Interviewer: What surface of the target does the binder cover?

Designer: A patch of helices and loops on a Rap1a/Tai family immunity protein from Gammaproteobacteria, mixing hydrophobic and charged side chains.

Interviewer: The target sequence is: MITCSASATFTSGNDLKSYMDENEKGGTFLGGVYSGYVIGVHDAFDSVLFCTPENVTAGQVTAVISKYMKANPELWNQPADAIIVEALKKAFPCKKF

The starting antibody Fv is: VH: QVQLVQSGAEMKKPGASVKVSCKASGYTFTSYDIHWVRQAPGQGLEWMGWIDHYDGEANYAQKFQDWVTMTRDTSINTAYMELRLRSDDTAVYYCARGGPGVSLLGIEDWGQGTLVTVSS VL: DIQMTQSPSFLSASVGDRVTITCRASQGKKRFLAWYQQKPGKAPKLLIYAASSLQRGVPSRFGGSGSGTEFTLTISSLQPEDFATYYCQQLYRMLFTFGPGTKVEIK

Predicted structure:
């Protein structure tokens, strides 16, 4: 029997970690995948789950995620998008109205 | 099978507190957010706040910031909402589970509701 | 805070009719809007998430559309079991804001 899971994702935290390691080398395809994945998740949820200030750059967002990944290896078995969202909720909370 | 079972109805006077419990089963409790939503008789739904599944921190709607407390006990898979009652707080209080992770998919599974009646 | 409106507040329709309910928010971006059905004495039921995606088990006669600050729920052919109050709910800037509801009754 084939079932569709709403929670299936392509990228785990362990996958993201390997892309992050490639990104630190510079100039690799998987390093580009890291940056693209992180910014893609950021752009999907900015203003909804977290609020990135106008003057924050893509590079700064990427650096925030790399720092969070290195500090939290116990999370690497979780979906990559969930890890990124949690990190950005902590780094860039929305101001109360 | 996901279930959220809430504590029974309460009758209280203004100035008293009520603590409503919400026992979860059928899923990994710490993987999903818990929301609290109330509904006064004949009225619409009003979001009160939520408990972030990751760190257990509560985030309140501004209206409720100073007089509601939301907590959880992960050892018994139970969330709590405690409210210092005023005469206009008669309502059904719901707990509900957010979608996977960060509630992107809406608020999927709801408890049966707890009627809290405030009478002088 | 964000103000939500729904129109109409109340409607009466016949089985088989096409029903359209509109939801408007005072602020918003993207499409993180959900629709709920609530019958008397029951908890709300999620129908639609992300503006247009049907929740599992929801009949295909329900549809949603919109983005930003204006969204629509459509029931293409109203059934007897569709008598309920319908609520929209926006997620924007970590605020989960419900609309005031639209009550649907059968003539």
């Amino acid at each position: 029997m084939i079932t569709c899971s709403a929670s299936a994702t392509f990228t785990s935290g362990n996958d993201l970690k390997s892309y992050m390691d490639e990104n630190e080398k510079g100039g690799t395809f998987l390093g580009g995948v890291y940056s693209g994945y992180v910014i893609g998740v950021h752009d999907a949820f900015d203003s909804v789950l977290f609020c990135t200030p106008e003057n924050v750059t893509a590079g700064q967002v990427t650096a925030v995620i790399s720092k969070y990944m290195k500090a939290n290896p116990e999370l690497w078995n979780q979906p990559a998008d969930a890890i990124i969202v949690e990190a950005l909720k902590k780094a860039f909370p929305c101001k109360k109205f | 099978q996901v279930q959220l079972v809430q504590s029974g109805a309460e009758m209280k006077k203004p100035g008293a507190s009520v603590k409503v419990s919400c026992k979860a089963s059928g899923y990994t409790f710490t993987s999903y957010d818990i929301h609290w939503v109330r509904q006064a008789p004949g009225q619409g739904l009003e979001w009160m706040g939520w408990i972030d599944h990751y760190d257990g921190e509560a985030n309140y709607a501004q209206k409720f910031q100073d007089w509601v407390t939301m907590t959880r006990d992960t050892s018994i898979n139970t969330a709590y909402m405690e409210l210092r009652l005023r005469s206009d707080d008669t309502a059904v209080y719901y707990c509900a589970r957010g979608g996977p992770g960060v509630s992107l998919l809406g608020i999927e599974d709801w408890g049966q509701g707890t009627l809290v009646t405030v009478s002088s | 805070d964000i103000q939500m409106t729904q129109s109409p507040s109340f409607l009466s329709a016949s089985v088989g009719d096409r029903v359209t309910i509109t939801c408007r928010a005072s602020q918003g971006k993207k499409r993180f809007l959900a629709w709920y059905q609530q019958k008397p004495g029951k908890a709300p039921k999620l129908l639609i998430y992300a503006a247009s995606s049907l929740q599992r088990g929801v009949p295909s006669r329900f549809g949603g559309s919109g983005s930003g600050t204006e969204f629509t729920l459509t029931i293409s052919s109203l059934q007897p079991e569709d008598f309920a109050t319908y609520y929209c709910q926006q997620l924007y800037r970590m605020l989960f804001t419900f609309g005031p509801g639209t009550k649907v009754e059968i003539k």

How should I read your answers?

Designer: Every structure and change in binding is computed, not measured. Numbering is sequential along each chain. Binder residues carry VH or VL; the others are the target's. Each mutant is compared with the baseline, the best design so far.

Interviewer: Is VH Asp52 to Lys favourable? The aspartate forms a salt bridge with Lys89 but sits near Glu86.

Designer: No, it is predicted to be unfavourable. No reliable pose emerges, but losing the bridge may outweigh relieving the repulsion.

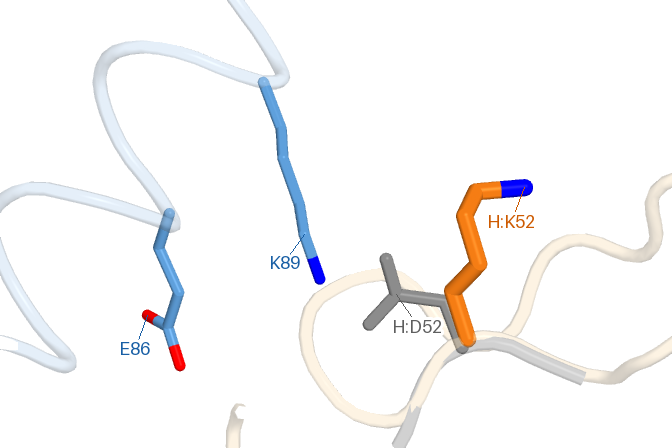
VH Asp52 to Lys beside Glu86 and Lys89, with the old side chain gray, the new orange and target residues blue. These views use one predicted model apiece and draw its polar contacts as dashes; the text goes by what most predictions agree on, which may be fewer bonds.

Interviewer: VH Tyr54 hydrogen-bonds to Tyr68 and touches Leu75, Glu86 and Lys90. Might VH Tyr54 to Phe bind more poorly?

Designer: No, it is expected to bind better and becomes the baseline. The ring meets Leu75, Gln78, Ala82, Ile83 and Glu86, probably settling into this partly hydrophobic site more easily without its hydroxyl.

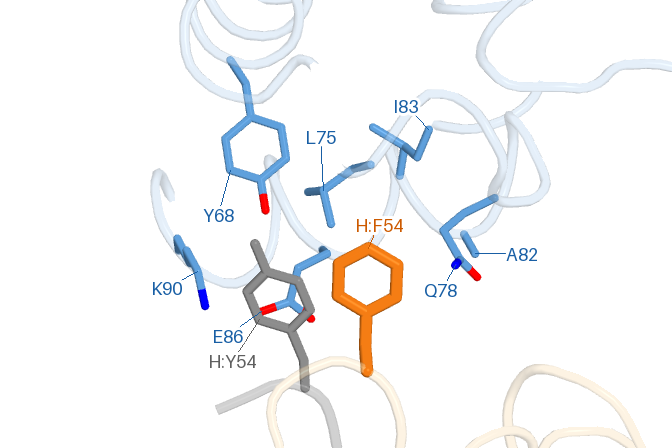
VH Tyr54 to Phe among Tyr68, Leu75, Ala82 and Ile83.

Interviewer: Which way do VH Asp52 to Leu with VL Arg56 to Lys, Leu91 to Glu and Tyr92 to Phe push binding?

Designer: VH Asp52 pairs with Lys89, VL Leu91 and Tyr92 touch Val48 and Ser47, and VL Arg56 has no steady partner. Predicted binding falls sharply. The pose is uncertain, though placing a charge against Val48 could be costly.

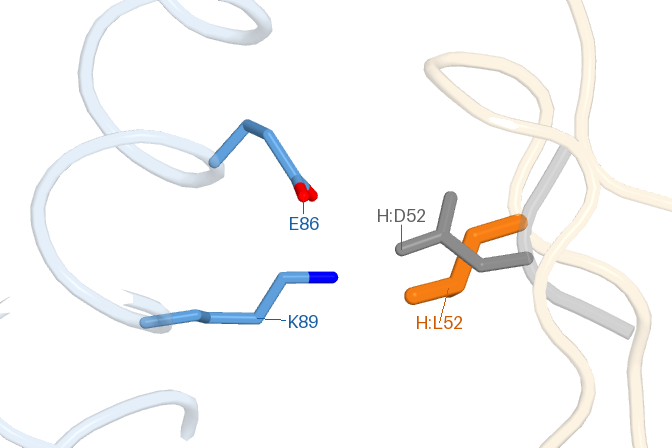
VH Asp52 to Leu beside Glu86 and Lys89.

Interviewer: How do VH Ser31 to Tyr, Gly101 to Ser, Val102 to Pro and Leu104 to Tyr look? Only the last two have steady contacts, valine with Leu49 and Val85, leucine with Phe45.

Designer: Promising: modelled binding improves, and all four are kept. VH Tyr31 hydrogen-bonds to Asn77, and VH Ser101 to Asp81. VH Pro102 nestles against Phe45, Asp81, Ala82 and Val85, while VH Tyr104 reaches Ala6 and Ser7. The broader footprint probably helps, though no single mutation can be credited.

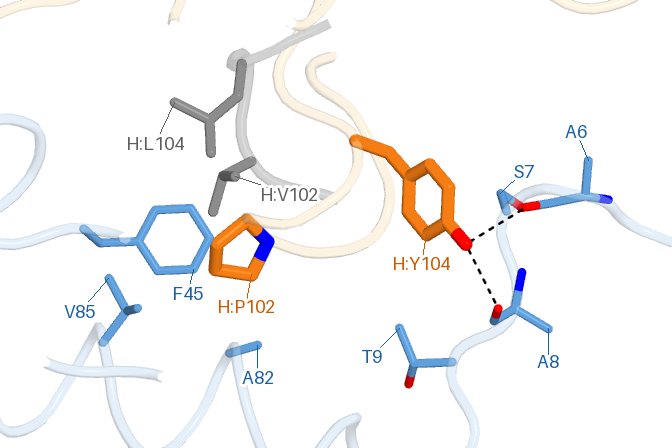
VH Val102 to Pro and Leu104 to Tyr near Ala6, Ser7, Phe45 and Val85.

Interviewer: VH Ser103 hydrogen-bonds to Asp81. Is VH Ser103 to Ala favourable?

Designer: It is neutral in the prediction, so the baseline stays. Alanine only grazes Phe45, suggesting the serine's bond adds little.

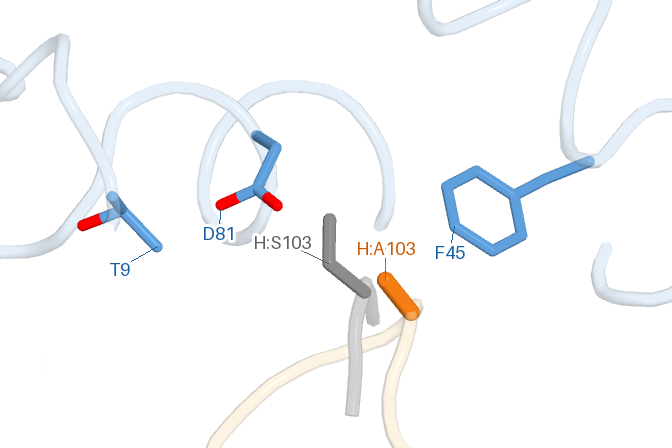
VH Ser103 to Ala near Thr9, Phe45 and Asp81.

Interviewer: Might that same mutation bind more poorly alongside VH His53 to Lys and Glu57 to Asp? The histidine hydrogen-bonds to Gln78; the glutamate has no steady contact.

Designer: No, better binding is expected, and all three join the baseline. VH Lys53 keeps the Gln78 bond, VH Asp57 gains a salt bridge to Lys90, and the VH Ala103 backbone bonds to Asp81. The bridge may contribute, but its effect isn't isolated.

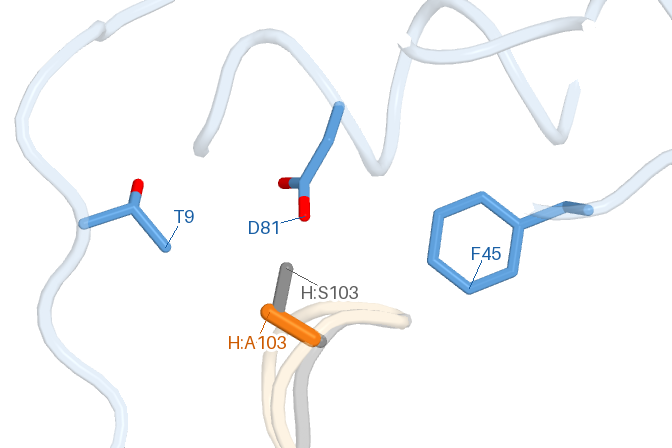
VH Ser103 to Ala in the combined mutant, near Thr9, Phe45 and Asp81.

Interviewer: Where do VH Tyr31 to Asn, Phe54 to Tyr and Tyr104 to Gly push binding? Those rings contact Asn77 and Gln78, the Leu75 site, and Ala6 through Thr9, respectively.

Designer: Far downward, by prediction. Asparagine just brushes Gln78, tyrosine retains only Glu86, and glycine holds nothing. Lost packing is the likely cause.

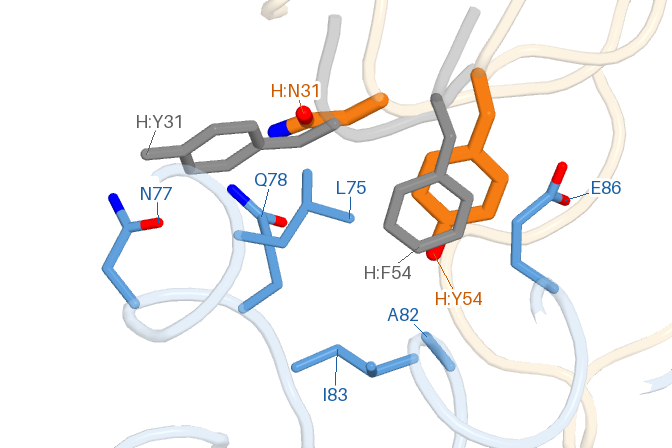
VH Phe54 to Tyr and Tyr31 to Asn near Leu75, Asn77, Gln78 and Glu86.

Interviewer: How does VH Pro102 to Tyr look? Proline now touches Phe45, Leu49, Asp81, Ala82 and Val85.

Designer: Poor; computed binding deteriorates. Tyrosine loses Phe45 and Asp81, suggesting that the compact ring fits better.

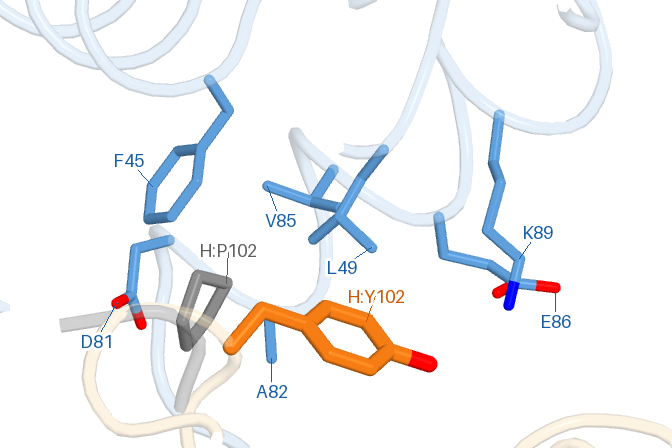
VH Pro102 to Tyr among Phe45, Leu49, Asp81 and Val85.

Interviewer: Are VH Tyr32 to Arg and Phe54 to Tyr with VL Arg93 to Gln favourable?

Designer: VH Tyr32 has no steady contact, and VH Phe54 occupies the Leu75 site. VL Arg93 bonds to the backbones of Ser47, Val48 and Lys95 and lies against Cys51, Cys94 and Phe97. The prediction is unfavourable. Glutamine loses Lys95 and Phe97, and the new tyrosine loses Ala82 and Ile83; either could matter.

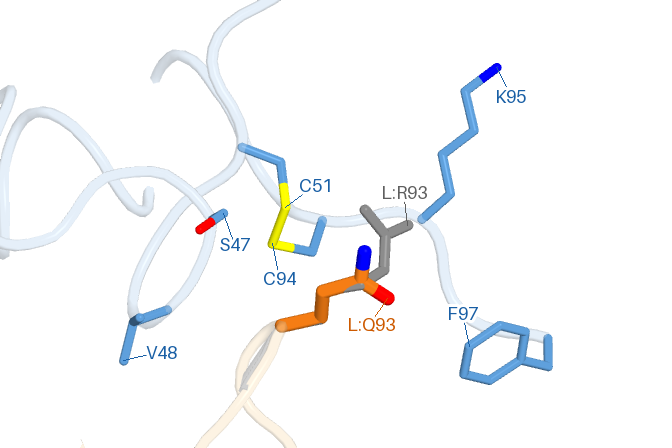
VL Arg93 to Gln near Ser47, Val48, Lys95 and Phe97.

Interviewer: Might VH Asp52 to Lys with VL Gln27 to Ile and Met94 to Phe bind more poorly? Aspartate pairs with Lys89, glutamine touches Phe97, and methionine contacts Val48, Leu49 and Lys89.

Designer: Yes, poorer binding is expected. Phenylalanine preserves methionine's contacts, but isoleucine only skims Phe97. The salt bridges from VH positions 52 and 57 disappear, which probably hurts.

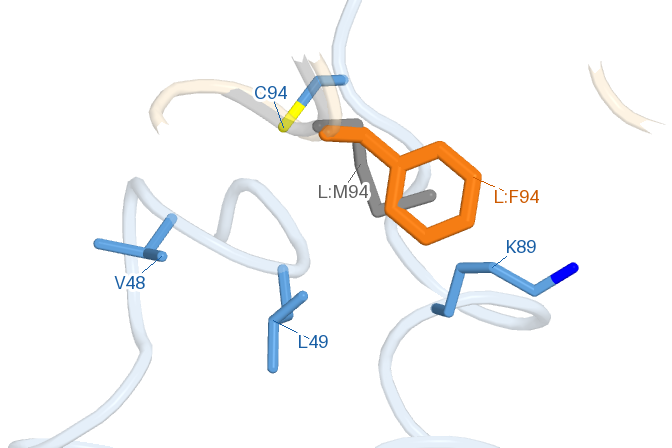
VL Met94 to Phe near Val48, Leu49 and Lys89.

Interviewer: Which way does binding move with VH Asp52 to Lys and Asp55 to Leu plus VL Leu91 to Met? The aspartates pair with Lys89 and Lys90; the old leucine touches Val48 and Leu49.

Designer: Downward, in the model. All three replacements make only glancing contact, and VH Asp57 loses Lys90 too. Those target lysines seem to want acidic partners.

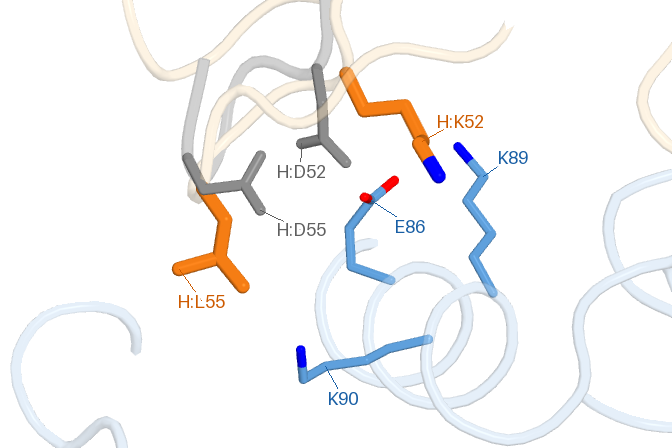
VH Asp52 to Lys and Asp55 to Leu beside Glu86, Lys89 and Lys90.

Interviewer: How do VH Gly26 to Val and Ser101 to Glu look with VL Tyr92 to Arg and Arg93 to Asn? Glycine has no steady partner, serine contacts Pro79 and Asp81, and both VL residues meet Ser47, with arginine also reaching Val48 and Phe97.

Designer: Very poor; predicted binding drops steeply. Glutamate sits near Asp81, probably repelling it, while asparagine loses Val48, Lys95 and Phe97.

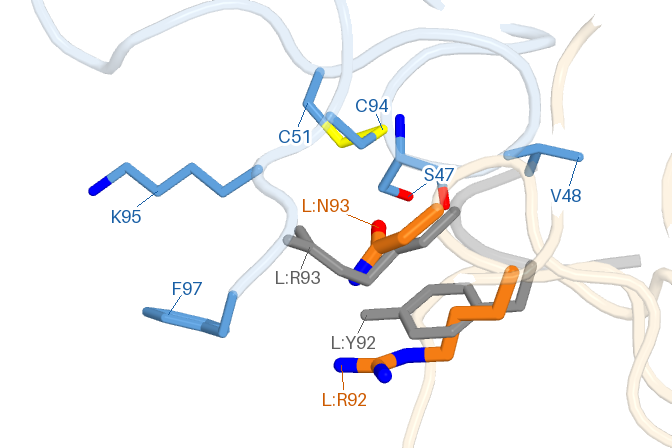
VL Arg93 to Asn and Tyr92 to Arg near Ser47, Val48 and Phe97.

Interviewer: Are VH Phe54 to Arg, Pro100 to Ile and Leu105 to Gly with VL Leu95 to Lys favourable? The originals touch the Leu75 site, Ser7, Leu49 and Phe97, respectively.

Designer: No, the prediction is strongly unfavourable. Arginine gains a salt bridge to Glu74 but leaves Ala82 and Ile83, and glycine abandons Leu49. New charge pairing apparently cannot replace that packing.

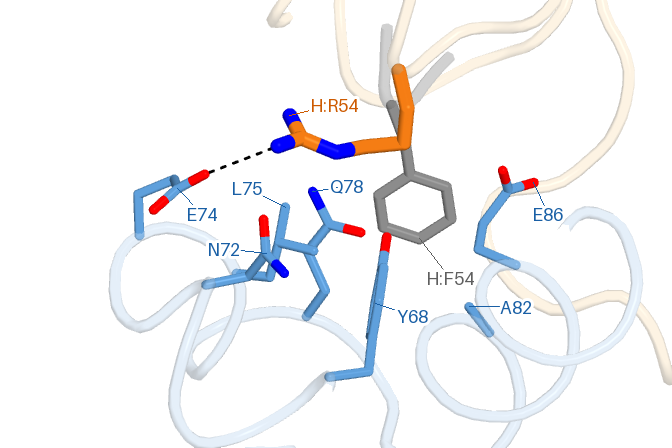
VH Phe54 to Arg near Glu74, Leu75, Ala82 and Glu86.

Interviewer: Might VH Phe54 to Asn and Pro102 to Ile with VL Leu91 to Asp and Arg93 to Asp bind more poorly? Together the originals cover Leu75, Phe45, Val48, Leu49 and Phe97.

Designer: Yes, far poorer binding is expected. There is no dependable pose to explain it, though polar replacements plausibly suit these hydrophobic surfaces badly.

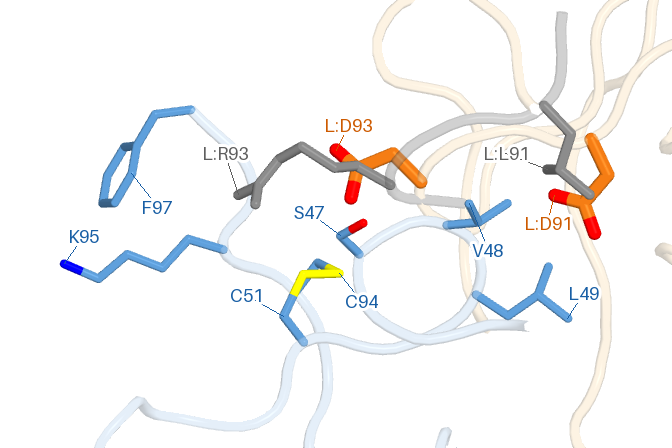
VL Arg93 to Asp and Leu91 to Asp near Val48, Leu49 and Phe97.

Interviewer: Where do VH Tyr31 to His and Asp52 to Tyr with VL Arg93 to Ile and Leu95 to Phe push binding? The VH pair bond to Asn77 and Lys89; both VL residues touch Phe97.

Designer: Steeply downward, in the prediction. The Asn77 bond, the Lys89 salt bridge and both Phe97 contacts vanish, so the damage is probably shared.

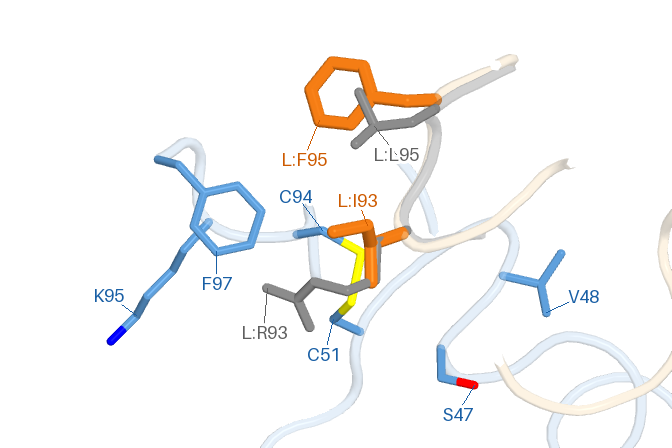
VL Arg93 to Ile and Leu95 to Phe near Cys94, Lys95 and Phe97.

Interviewer: How do VH Tyr31 to Arg and Phe54 to Tyr look with VL Phe32 to Tyr and Tyr92 to Ile? The VH rings meet Asn77 and the Leu75 site; the VL rings cover Phe45, Val48 and Ser47.

Designer: Very poor; computed binding is much weaker. VL Tyr32 gains a bond to the Ala44 backbone, but lost contacts with Asn77, Ala82 and Ile83 may count for more.

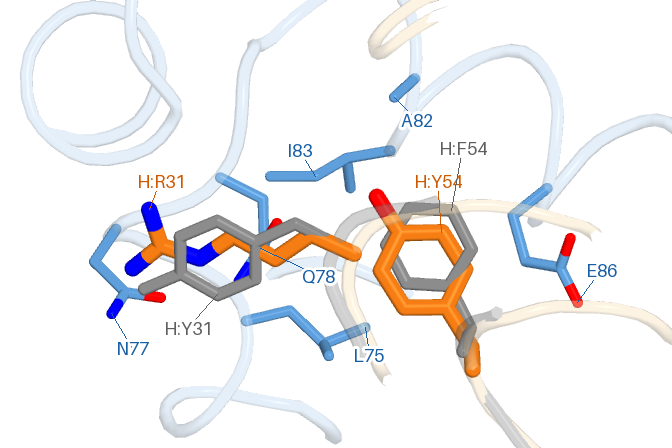
VH Phe54 to Tyr and Tyr31 to Arg near Leu75, Asn77, Ala82 and Ile83.

Interviewer: Is VH Tyr32 to His favourable? The tyrosine makes no lasting contact.

Designer: It is predicted to be neutral and isn't kept. Histidine also stays clear of the target, which likely explains that.

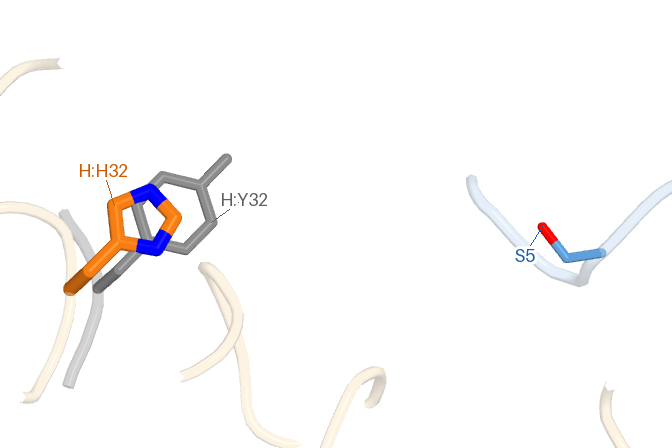
VH Tyr32 to His near Ser5.

Interviewer: Might VH Ser101 to Arg and Pro102 to Lys with VL Lys29 to Ser and Leu95 to Trp bind more poorly? The VH pair sit against Asp81, while the VL pair brush Ser47 and touch Phe97.

Designer: Yes, much poorer binding is expected. Tryptophan keeps Phe97, but both new VH residues lie near Ser7 instead of Asp81. They may be too long for that site despite their complementary charge.

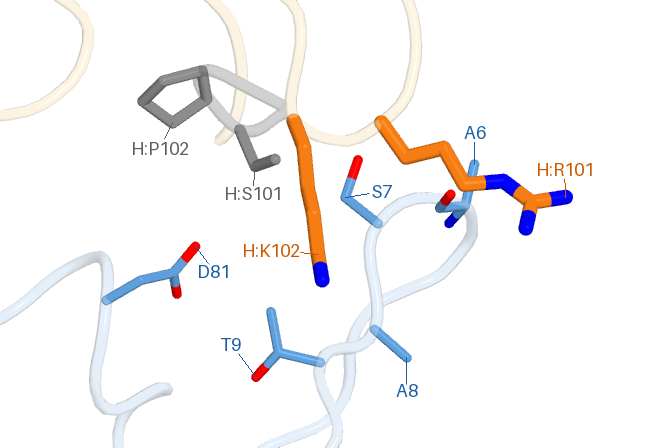
VH Ser101 to Arg and Pro102 to Lys near Ala6, Ser7 and Asp81, with the old binder laid onto the new pose.

Interviewer: Which design is best overall?

Designer: The one carrying VH Ser31 to Tyr, His53 to Lys, Tyr54 to Phe, Glu57 to Asp, Gly101 to Ser, Val102 to Pro, Ser103 to Ala and Leu104 to Tyr. Its interface is confidently modelled, and its predicted binding is far better than at the start.

Its sequence is: VH: QVQLVQSGAEMKKPGASVKVSCKASGYTFTYYDIHWVRQAPGQGLEWMGWIDKFDGDANYAQKFQDWVTMTRDTSINTAYMELRLRSDDTAVYYCARGGPSPAYLGIEDWGQGTLVTVSS VL: DIQMTQSPSFLSASVGDRVTITCRASQGKKRFLAWYQQKPGKAPKLLIYAASSLQRGVPSRFGGSGSGTEFTLTISSLQPEDFATYYCQQLYRMLFTFGPGTKVEIK

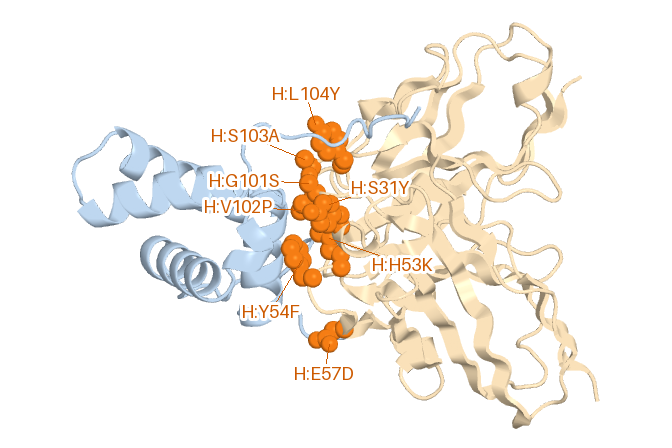
The final complex, with the target pale blue, the binder pale orange and changed side chains as orange spheres.

Interviewer: So what does this target want from a binder?

Designer: The predictions favour phenylalanine at VH 54 against Leu75, Ala82 and Ile83, compact proline at VH 102 by Phe45, and aspartate at VH 52 facing Lys89. Single mutations support those three.

Combined mutants suggest aspartates at VH 55 and 57 for Lys90, tyrosines at VH 31 and 104 to widen the footprint, and a small hydrogen-bond donor at VH 101 for Asp81. They also favour keeping VL Leu91 on Val48 and Leu49, and VL Arg93 reaching Lys95 and Phe97. They argue against charges on the hydrophobic patches, long side chains at VH 101 and 102, and glycine in place of residues that pack.